The site on this DUF488 domain-containing protein posed a problem of mixed chemistry. Basic and acidic side chains lay among aromatic and aliphatic ones, so an antibody Fv had to match charges while covering nonpolar surface. All structures and outcomes here were computed, and no affinity was measured.

Target: MFKIKRVYDTPSKDDGFRVLVDRIWPRGLSKETARIDLWLREIAPSAGLRKWFGHDPAKWPTFKTRYEKELDSKSALIEELLTLEKNYGIVTLVYGARDTEHNNAVVLKEYLETRKKGRSLNNCSSH

Starting Fv: VH: QVQLQQSGTELMRPGASVKISCKAFGYNLRSEDINWMKQRPGQGLDWIGYIQLFIGYTTNNRKFKGKATLTVDRSSSTAYMELSSLTSEDSAVYYCARLDFDGLEGFYWGQGTLVTVSA VL: DIVLTQSPTYLAVSLGQRATISCRASESVIDSDDNELHWYQQKPGQPPKLLIYREDNLKSGIPARFSGSGSRTDFTLTINPVETDDVATYYCQQDYSTPITFGSGTKLEIK

The predicted pose of the binder on its target:
Amino acid sequence: MFKIKRVYDTPSKDDGFRVLVDRIWPRGLSKETARIDLWLREIAPSAGLRKWFGHDPAKWPTFKTRYEKELDSKSALIEELLTLEKNYGIVTLVYGARDTEHNNAVVLKEYLETRKKGRSLNNCSSH
Amino acid sequence: QVQLQQSGTELMRPGASVKISCKAFGYNLRSEDINWMKQRPGQGLDWIGYIQLFIGYTTNNRKFKGKATLTVDRSSSTAYMELSSLTSEDSAVYYCARLDFDGLEGFYWGQGTLVTVSA
Amino acid sequence: DIVLTQSPTYLAVSLGQRATISCRASESVIDSDDNELHWYQQKPGQPPKLLIYREDNLKSGIPARFSGSGSRTDFTLTINPVETDDVATYYCQQDYSTPITFGSGTKLEIK
């Protein structure tokens, strides 16, 4: 199961394995306070895309499409996340943005769930 | 904070390979990336790449593709960099480094490993 | 790749005077309101030591005579007053994007 959670919200044991999916470490948080199990900064949107988006909701549809295209070239990282979810049961994608509806973790979660469906069909044929 | 200890000086001949180590102490591996830098006298500093200590994922500078291979041994908390097909251009001090989370970014560096390649 | 250009390459300063070291980035390194630019001091035979992170934040344990300023593409490290312990090479570094890059360095000497 993939979940998303803002890094500034209190960590919970129900978060399972916590993966930070931002390029930049969250300001004001130590590693102990953030309780990040893995910082996977290469899954984050590119610097250019992040700068262009600037957390502007009007740019959301284009951001989503462009970030999905970036993720298409990161299959090794996607497979790592799917493997973590299989091994730990719950993987929480942690993000810093204040907008809880228009951020990279929302896109990534949706992308992973789509790939998880495709993986389940293949598992039936590849066992 | 994580303490880093690098392996000792390497005296090598051209065409050989060398593997240098960076051991992390007093820290869990799950959130650490180990970065590698090359410093030649008078040439400045080059970032080689990094390796994530828990899953072994790497990001390499394309400048070092085919030259440097990054690996990790999770059981010993040790990152490795292997340099292949050594030439005199590979003579340098090689540093491992981790992000300095008290400063929220920037590097904390290991002591360095001198590699000398001579005929 | 983001190129960092430092000036001057060599700087000779009298004890007690002000030293100013410049770093220019080929592209903006600002993410949100934070400049992803850092300053290091390196003495011979030692690894680089972090002085200033995110443009103007003094690393804990570094003397207050070190300061950073600038924004986006133009950054300055200031040492005031210069002391004998400051004889070293200084580097700027960005981690706004990969590959991570460094300036070519500025050697500070006491004249």

Numbering was sequential along each chain. Binder residues are marked heavy or light, and unmarked residues belong to the target. Each mutant was compared with the template, the best design up to that point.

The interface after heavy R30->Y + heavy T59->N + light S97->L was predicted to be less stable. In CDR-H1, heavy Y30 only grazed D37, where arginine had formed a salt bridge. That loss may have outweighed a hydrogen bond from heavy N59 to E42 and the packing of light L97 on A47.

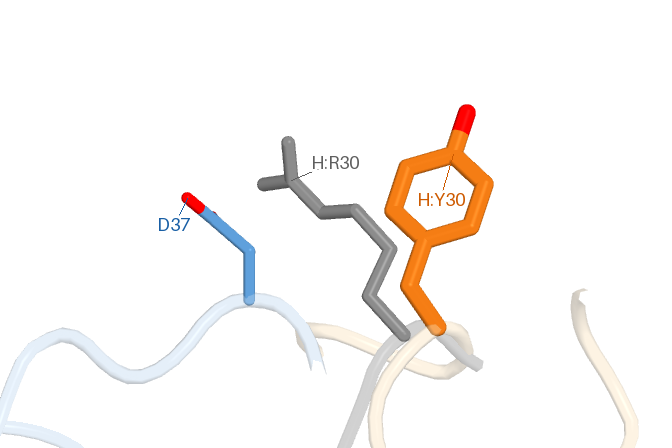
Heavy R30->Y is shown near D37, with the old side chain gray, the new one orange and target residues blue. Throughout, dashed lines are the polar contacts of just the one model drawn; the discussion ignores those that don't recur across predictions.

Predicted affinity for heavy Y50->R + heavy L104->M rose sharply. In CDR-H2, heavy R50 replaced a hydrogen bond to E42 with a salt bridge, despite lying near R41. In CDR-H3, heavy M104 lay against W25 and W39 instead of W25 and R27, and flexible methionine plausibly suited the indole rings. Heavy Y27, N28 and T59 also gained hydrogen bonds. Neither mutation could be credited alone, and the pair became the template.

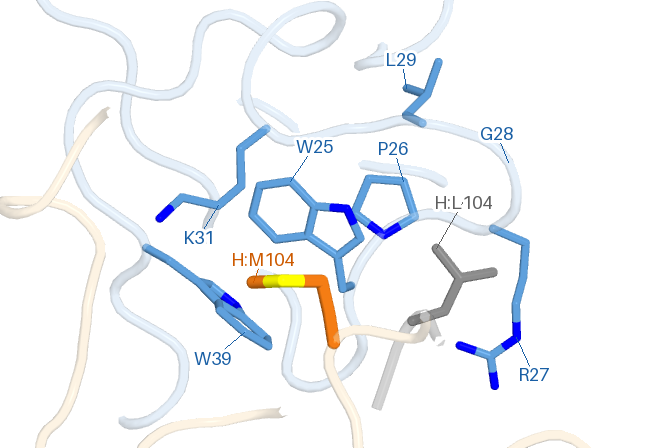
Heavy L104->M is shown with W25, R27, K31 and W39.

The predicted affinity class for heavy Y57->R + light D95->E + light Y96->V was severely compromised. Heavy R57 gained salt bridges to E42 and E80, but heavy I55 lost E80 and heavy T59 lost its hydrogen bond to E42. Light E95 kept the aspartate's contacts, while light V96 no longer packed on A47. The new charge pairs apparently could not compensate for removing the aromatic rings.

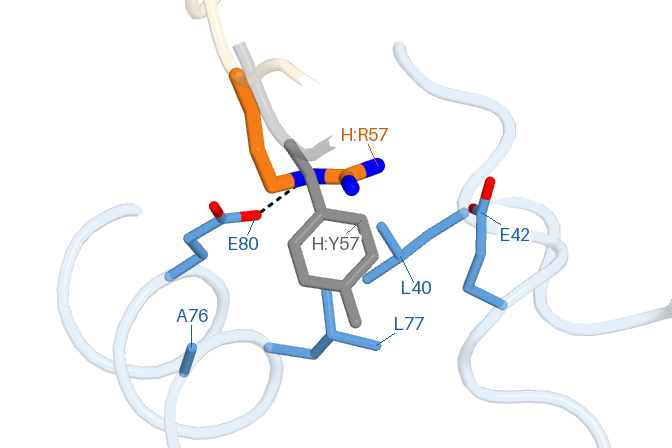
Heavy Y57->R is shown with E42, L77 and E80.

Once heavy N28->Q + heavy D33->E + light D31->E were introduced, the Fv became a weaker binder in the model. Heavy E33 reached R41, and light E31 kept the salt bridge to R50. The longer heavy Q28, however, lost the hydrogen bonds to K31 and the I36 backbone, suggesting a poorer CDR-H1 fit.

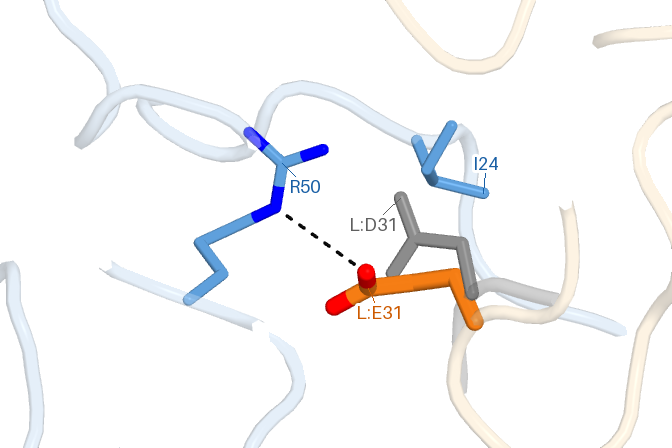
Light D31->E is shown with I24 and R50, with the old binder laid onto the new pose.

With heavy Y57->F + light R54->K, the Fv was expected to bind about equally well. Heavy F57 covered E42 and L77 as tyrosine had, so the hydroxyl seemed dispensable. In CDR-L2, light K54 withdrew from R27, removing both packing and a like-charge encounter. The template was retained.

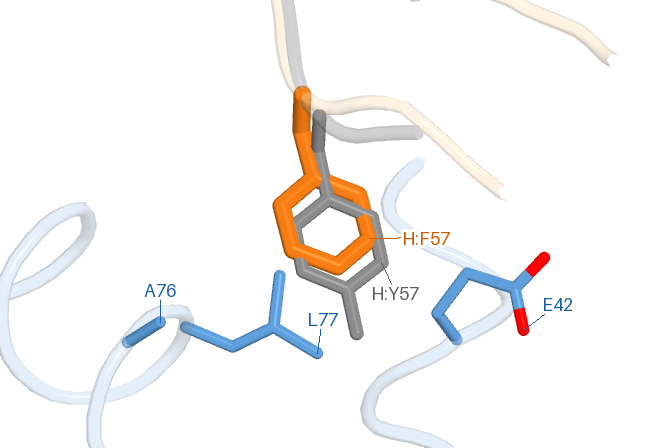
Heavy Y57->F is shown with E42, A76 and L77.

The mutant carrying heavy S31->R + heavy L99->Y + light D31->F + light D95->E was predicted to underperform the template. Heavy R31 added packing but brought positive charge beside K31, and heavy Y99 traded W39 for R41. Light F31 and light E95 lost salt bridges to R50 and R41, respectively. Together these changes probably suited the basic surface less well.

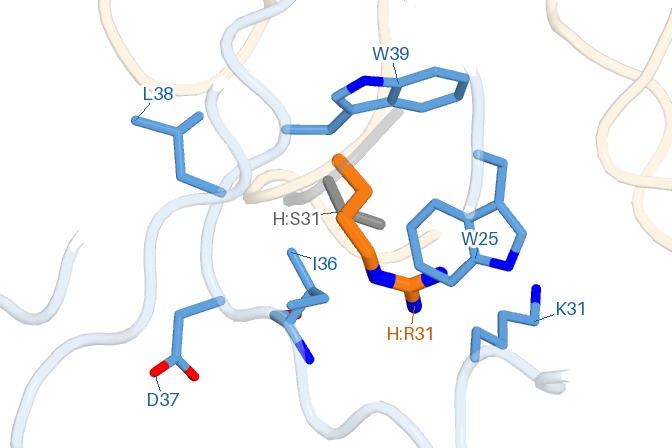
Heavy S31->R is shown with W25, K31 and I36.

After heavy Y27->F + heavy F54->L + heavy L99->I, the modelled interface was about as stable as before. Heavy L54 still rested on F17, whereas heavy F27 and heavy I99 held no lasting contacts. The pose shifted, bringing heavy D100 to R41 and heavy D102 to W25, which may have offset the losses. The template stayed.

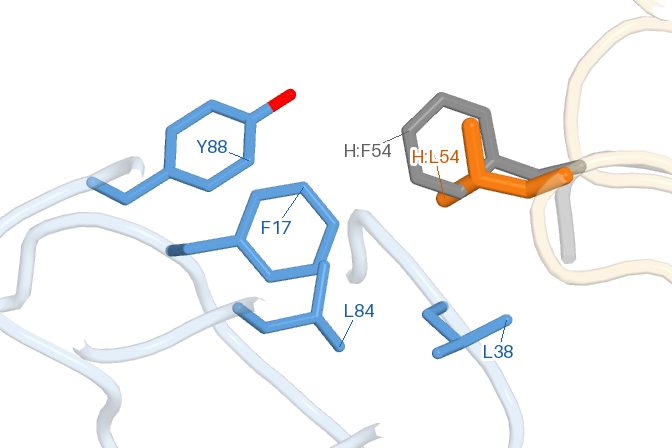
Heavy F54->L is shown with F17, L38, L84 and Y88.

Predicted affinity for heavy R30->Y + heavy Y57->L + heavy T59->Q + light D31->R fell steeply. In CDR-L1, light R31 replaced a salt bridge to R50 with likely repulsion from R23 and R50. Heavy Y30 gave up the D37 salt bridge, and heavy Q59 the hydrogen bond to E42. Heavy L57 preserved its packing partners, so polar mismatch seemed the likelier cause.

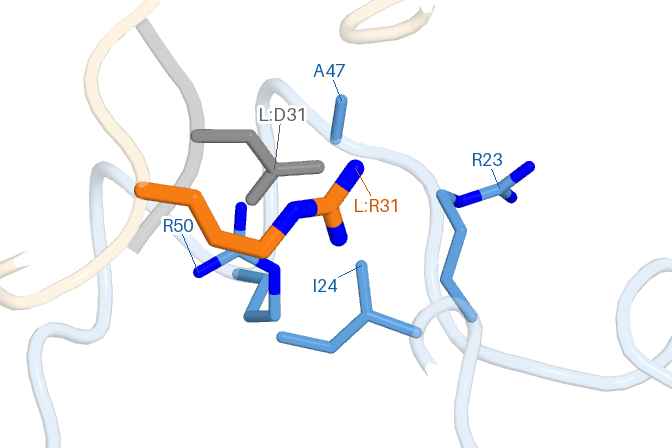
Light D31->R is shown with R23, I24 and R50.

For heavy Y57->S + heavy L99->I, the computed affinity class was compromised. Heavy S57 appeared too small to cover E42 and L77, and heavy I99 left W39. The isoleucine had been tolerated in another combination, which pointed tentatively to the serine.

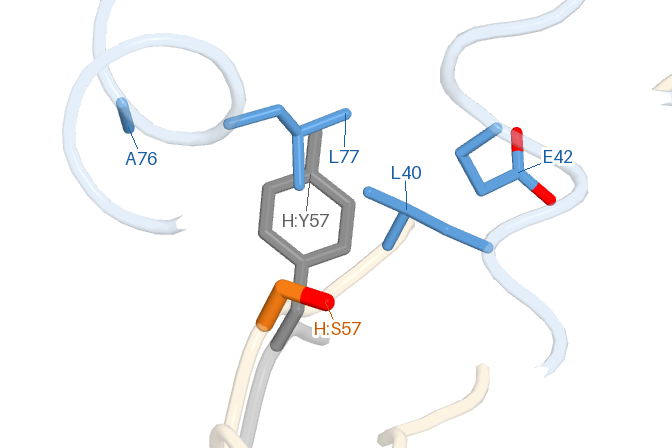
Heavy Y57->S is shown with L40, E42 and L77.

Introducing heavy S31->I + heavy D100->E + heavy G103->I + light V29->L gave a tighter predicted binder. Where serine had made only glancing contact, heavy I31 packed against W25, K31, I36, D37 and L38, although heavy R30 lost its salt bridge. The other new residues made no persistent target contact. Nonpolar filling by heavy I31 was the simplest explanation, but indirect effects remained possible. This mutant became the template.

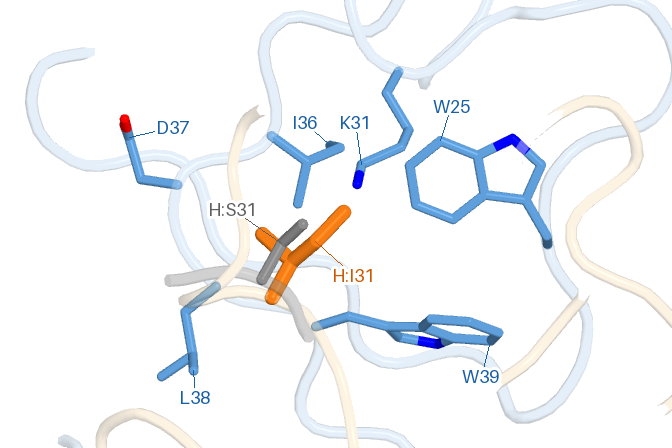
Heavy S31->I is shown with W25, K31, I36, D37 and L38.

With heavy Y27->W + light R54->Y + light D95->E + light Y96->H, the Fv was expected to bind worse. Heavy W27 and light Y54 lost hold of K31 and R27, respectively. In CDR-L3, light E95 reduced a salt bridge with R23 to a backbone hydrogen bond. Light H96 reached K51 but lost hydrogen bonds to R23 and A47, apparently a poor exchange.

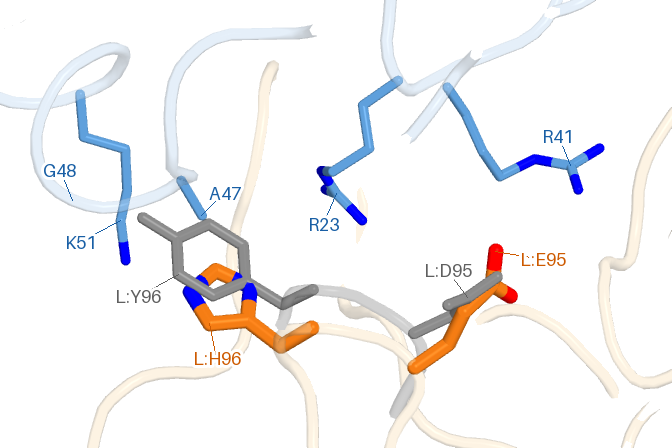
Light Y96->H + light D95->E are shown with R23, A47 and K51.

The mutant carrying heavy L99->E + heavy D102->P was predicted to fall behind the template. Heavy E99 exchanged packing on W39 for a salt bridge to R41. Heavy P102 had no stable target contact, but heavy M104 came away from W25, perhaps because proline constrained CDR-H3.

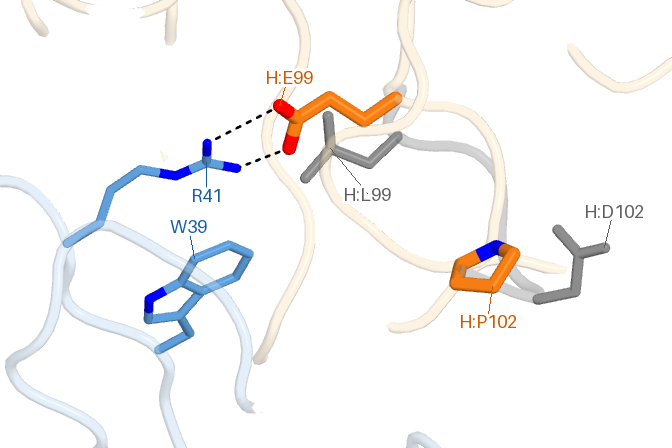
Heavy L99->E + heavy D102->P are shown with W39 and R41.

The interface after heavy N28->S + heavy L99->E + heavy D102->P was computed to be less stable. Heavy S28 touched K31 but lost the hydrogen bond to the I36 backbone. Heavy E99 again paired with R41, while heavy M104 lost W25 and heavy I31 lost K31 and L38. Reduced packing was a plausible cause.

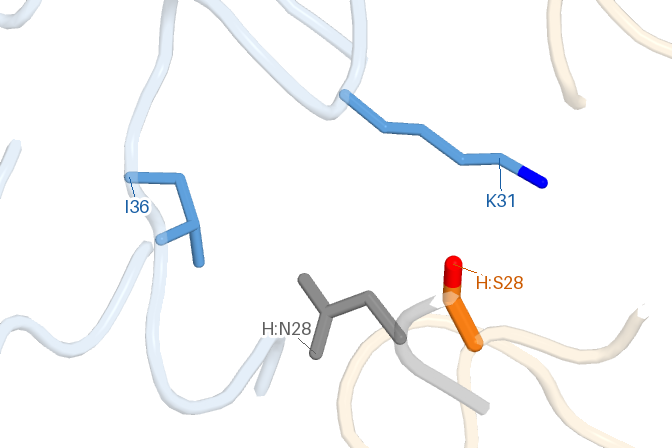
Heavy N28->S is shown with K31 and I36.

Predicted affinity for heavy Q52->R + heavy F101->D went down. Both residues had made only marginal contact, and they now formed salt bridges to E42 and K31, respectively. Heavy T59 lost its hydrogen bond to E42, but the contacts did not readily explain the decline.

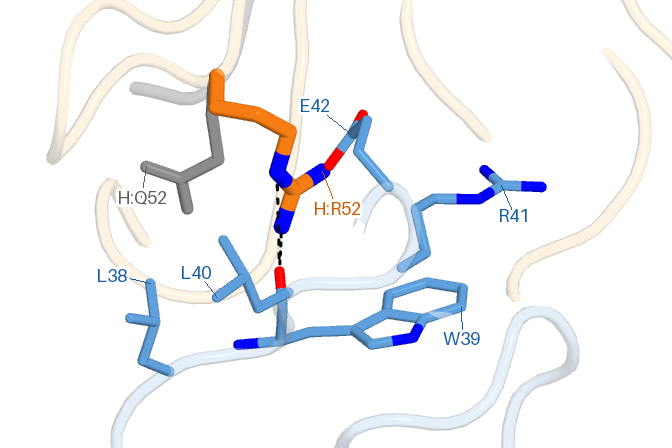
Heavy Q52->R is shown with W39, R41 and E42.

The predicted affinity class for heavy N28->S + heavy L53->P + heavy L99->E improved. Heavy E99 now both paired with R41 and packed on W39. Heavy S28 and heavy P53 had no lasting target contacts, but heavy Q52 settled on L38 and heavy F54 on F17. The same serine and glutamate had fared worse alongside heavy P102, suggesting that proline helped in CDR-H2, hindered in CDR-H3, or both. This mutant became the template.

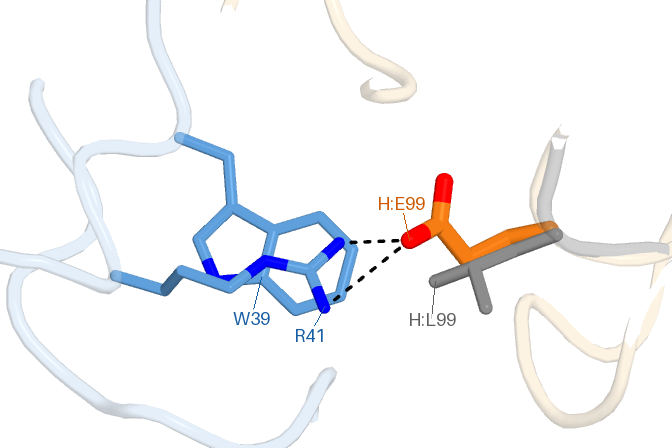
Heavy L99->E is shown with W39 and R41.

Once heavy Y27->T + heavy Q52->Y were introduced, the Fv became a much weaker binder in the model. Heavy T27 skimmed K31 as tyrosine had. Heavy Y52 left L38 for L40, R41 and E42, while heavy R30 lost its hydrogen bond to the D37 backbone and heavy I31 lost W39. The bulky ring may have unseated CDR-H1, though the contacts hardly explained so large a drop.

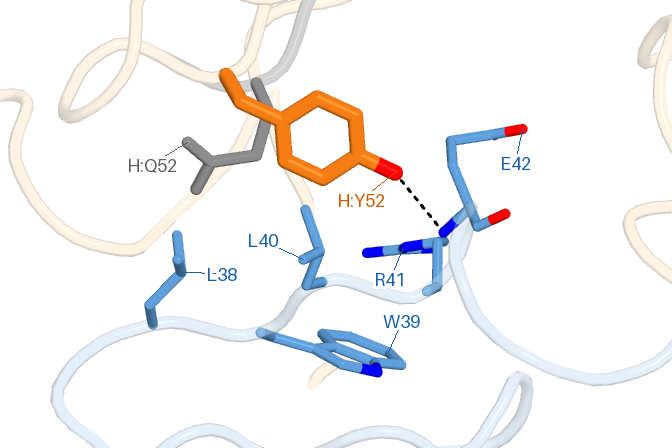
Heavy Q52->Y is shown with L38, L40, R41 and E42.

With heavy R30->T + light D31->E, the Fv was expected to bind worse. Heavy T30 lost the hydrogen bond to the D37 backbone. Light E31 kept the R50 salt bridge but no longer packed on I24, suggesting that conserving charge did not preserve fit.

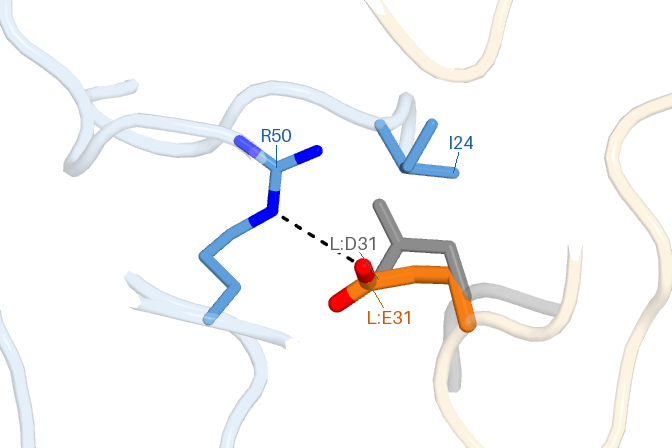
Light D31->E is shown with I24 and R50.

The best design therefore carried heavy N28->S + heavy S31->I + heavy Y50->R + heavy L53->P + heavy L99->E + heavy D100->E + heavy G103->I + heavy L104->M + light V29->L. It was predicted, with a confidently modelled interface, to bind far better than the starting Fv.

Final Fv: VH: QVQLQQSGTELMRPGASVKISCKAFGYSLRIEDINWMKQRPGQGLDWIGRIQPFIGYTTNNRKFKGKATLTVDRSSSTAYMELSSLTSEDSAVYYCAREEFDIMEGFYWGQGTLVTVSA VL: DIVLTQSPTYLAVSLGQRATISCRASESLIDSDDNELHWYQQKPGQPPKLLIYREDNLKSGIPARFSGSGSRTDFTLTINPVETDDVATYYCQQDYSTPITFGSGTKLEIK

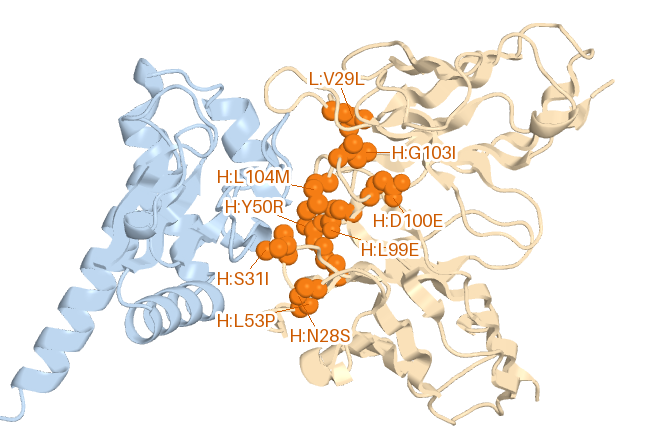
The final complex is shown with the target pale blue, the binder pale orange and side chains that differ from the start as orange spheres.

Although no mutation was tested alone, the predictions favored nonpolar side chains at heavy I31 and heavy M104 against W25 and W39, and an aromatic ring at heavy position 57 over E42 and L77. Heavy F54 and heavy I55 covered the patch around F17 and L38. For the charged surface, they favored heavy R50 and heavy T59 at E42, heavy R30 beside D37, and acids at heavy E32 for K31, heavy D33 and heavy E99 for R41, and light D31, light D34 and light D95 for R50, R27 and R23. Light Y96 rested on A47.

The predictions disfavored combinations that replaced heavy R30, light D31 or light Y96, enlarged heavy Q52, removed the ring at heavy position 57, or put proline at heavy position 102. Added salt bridges were no guarantee of higher predicted affinity, particularly where existing packing or hydrogen bonds were lost.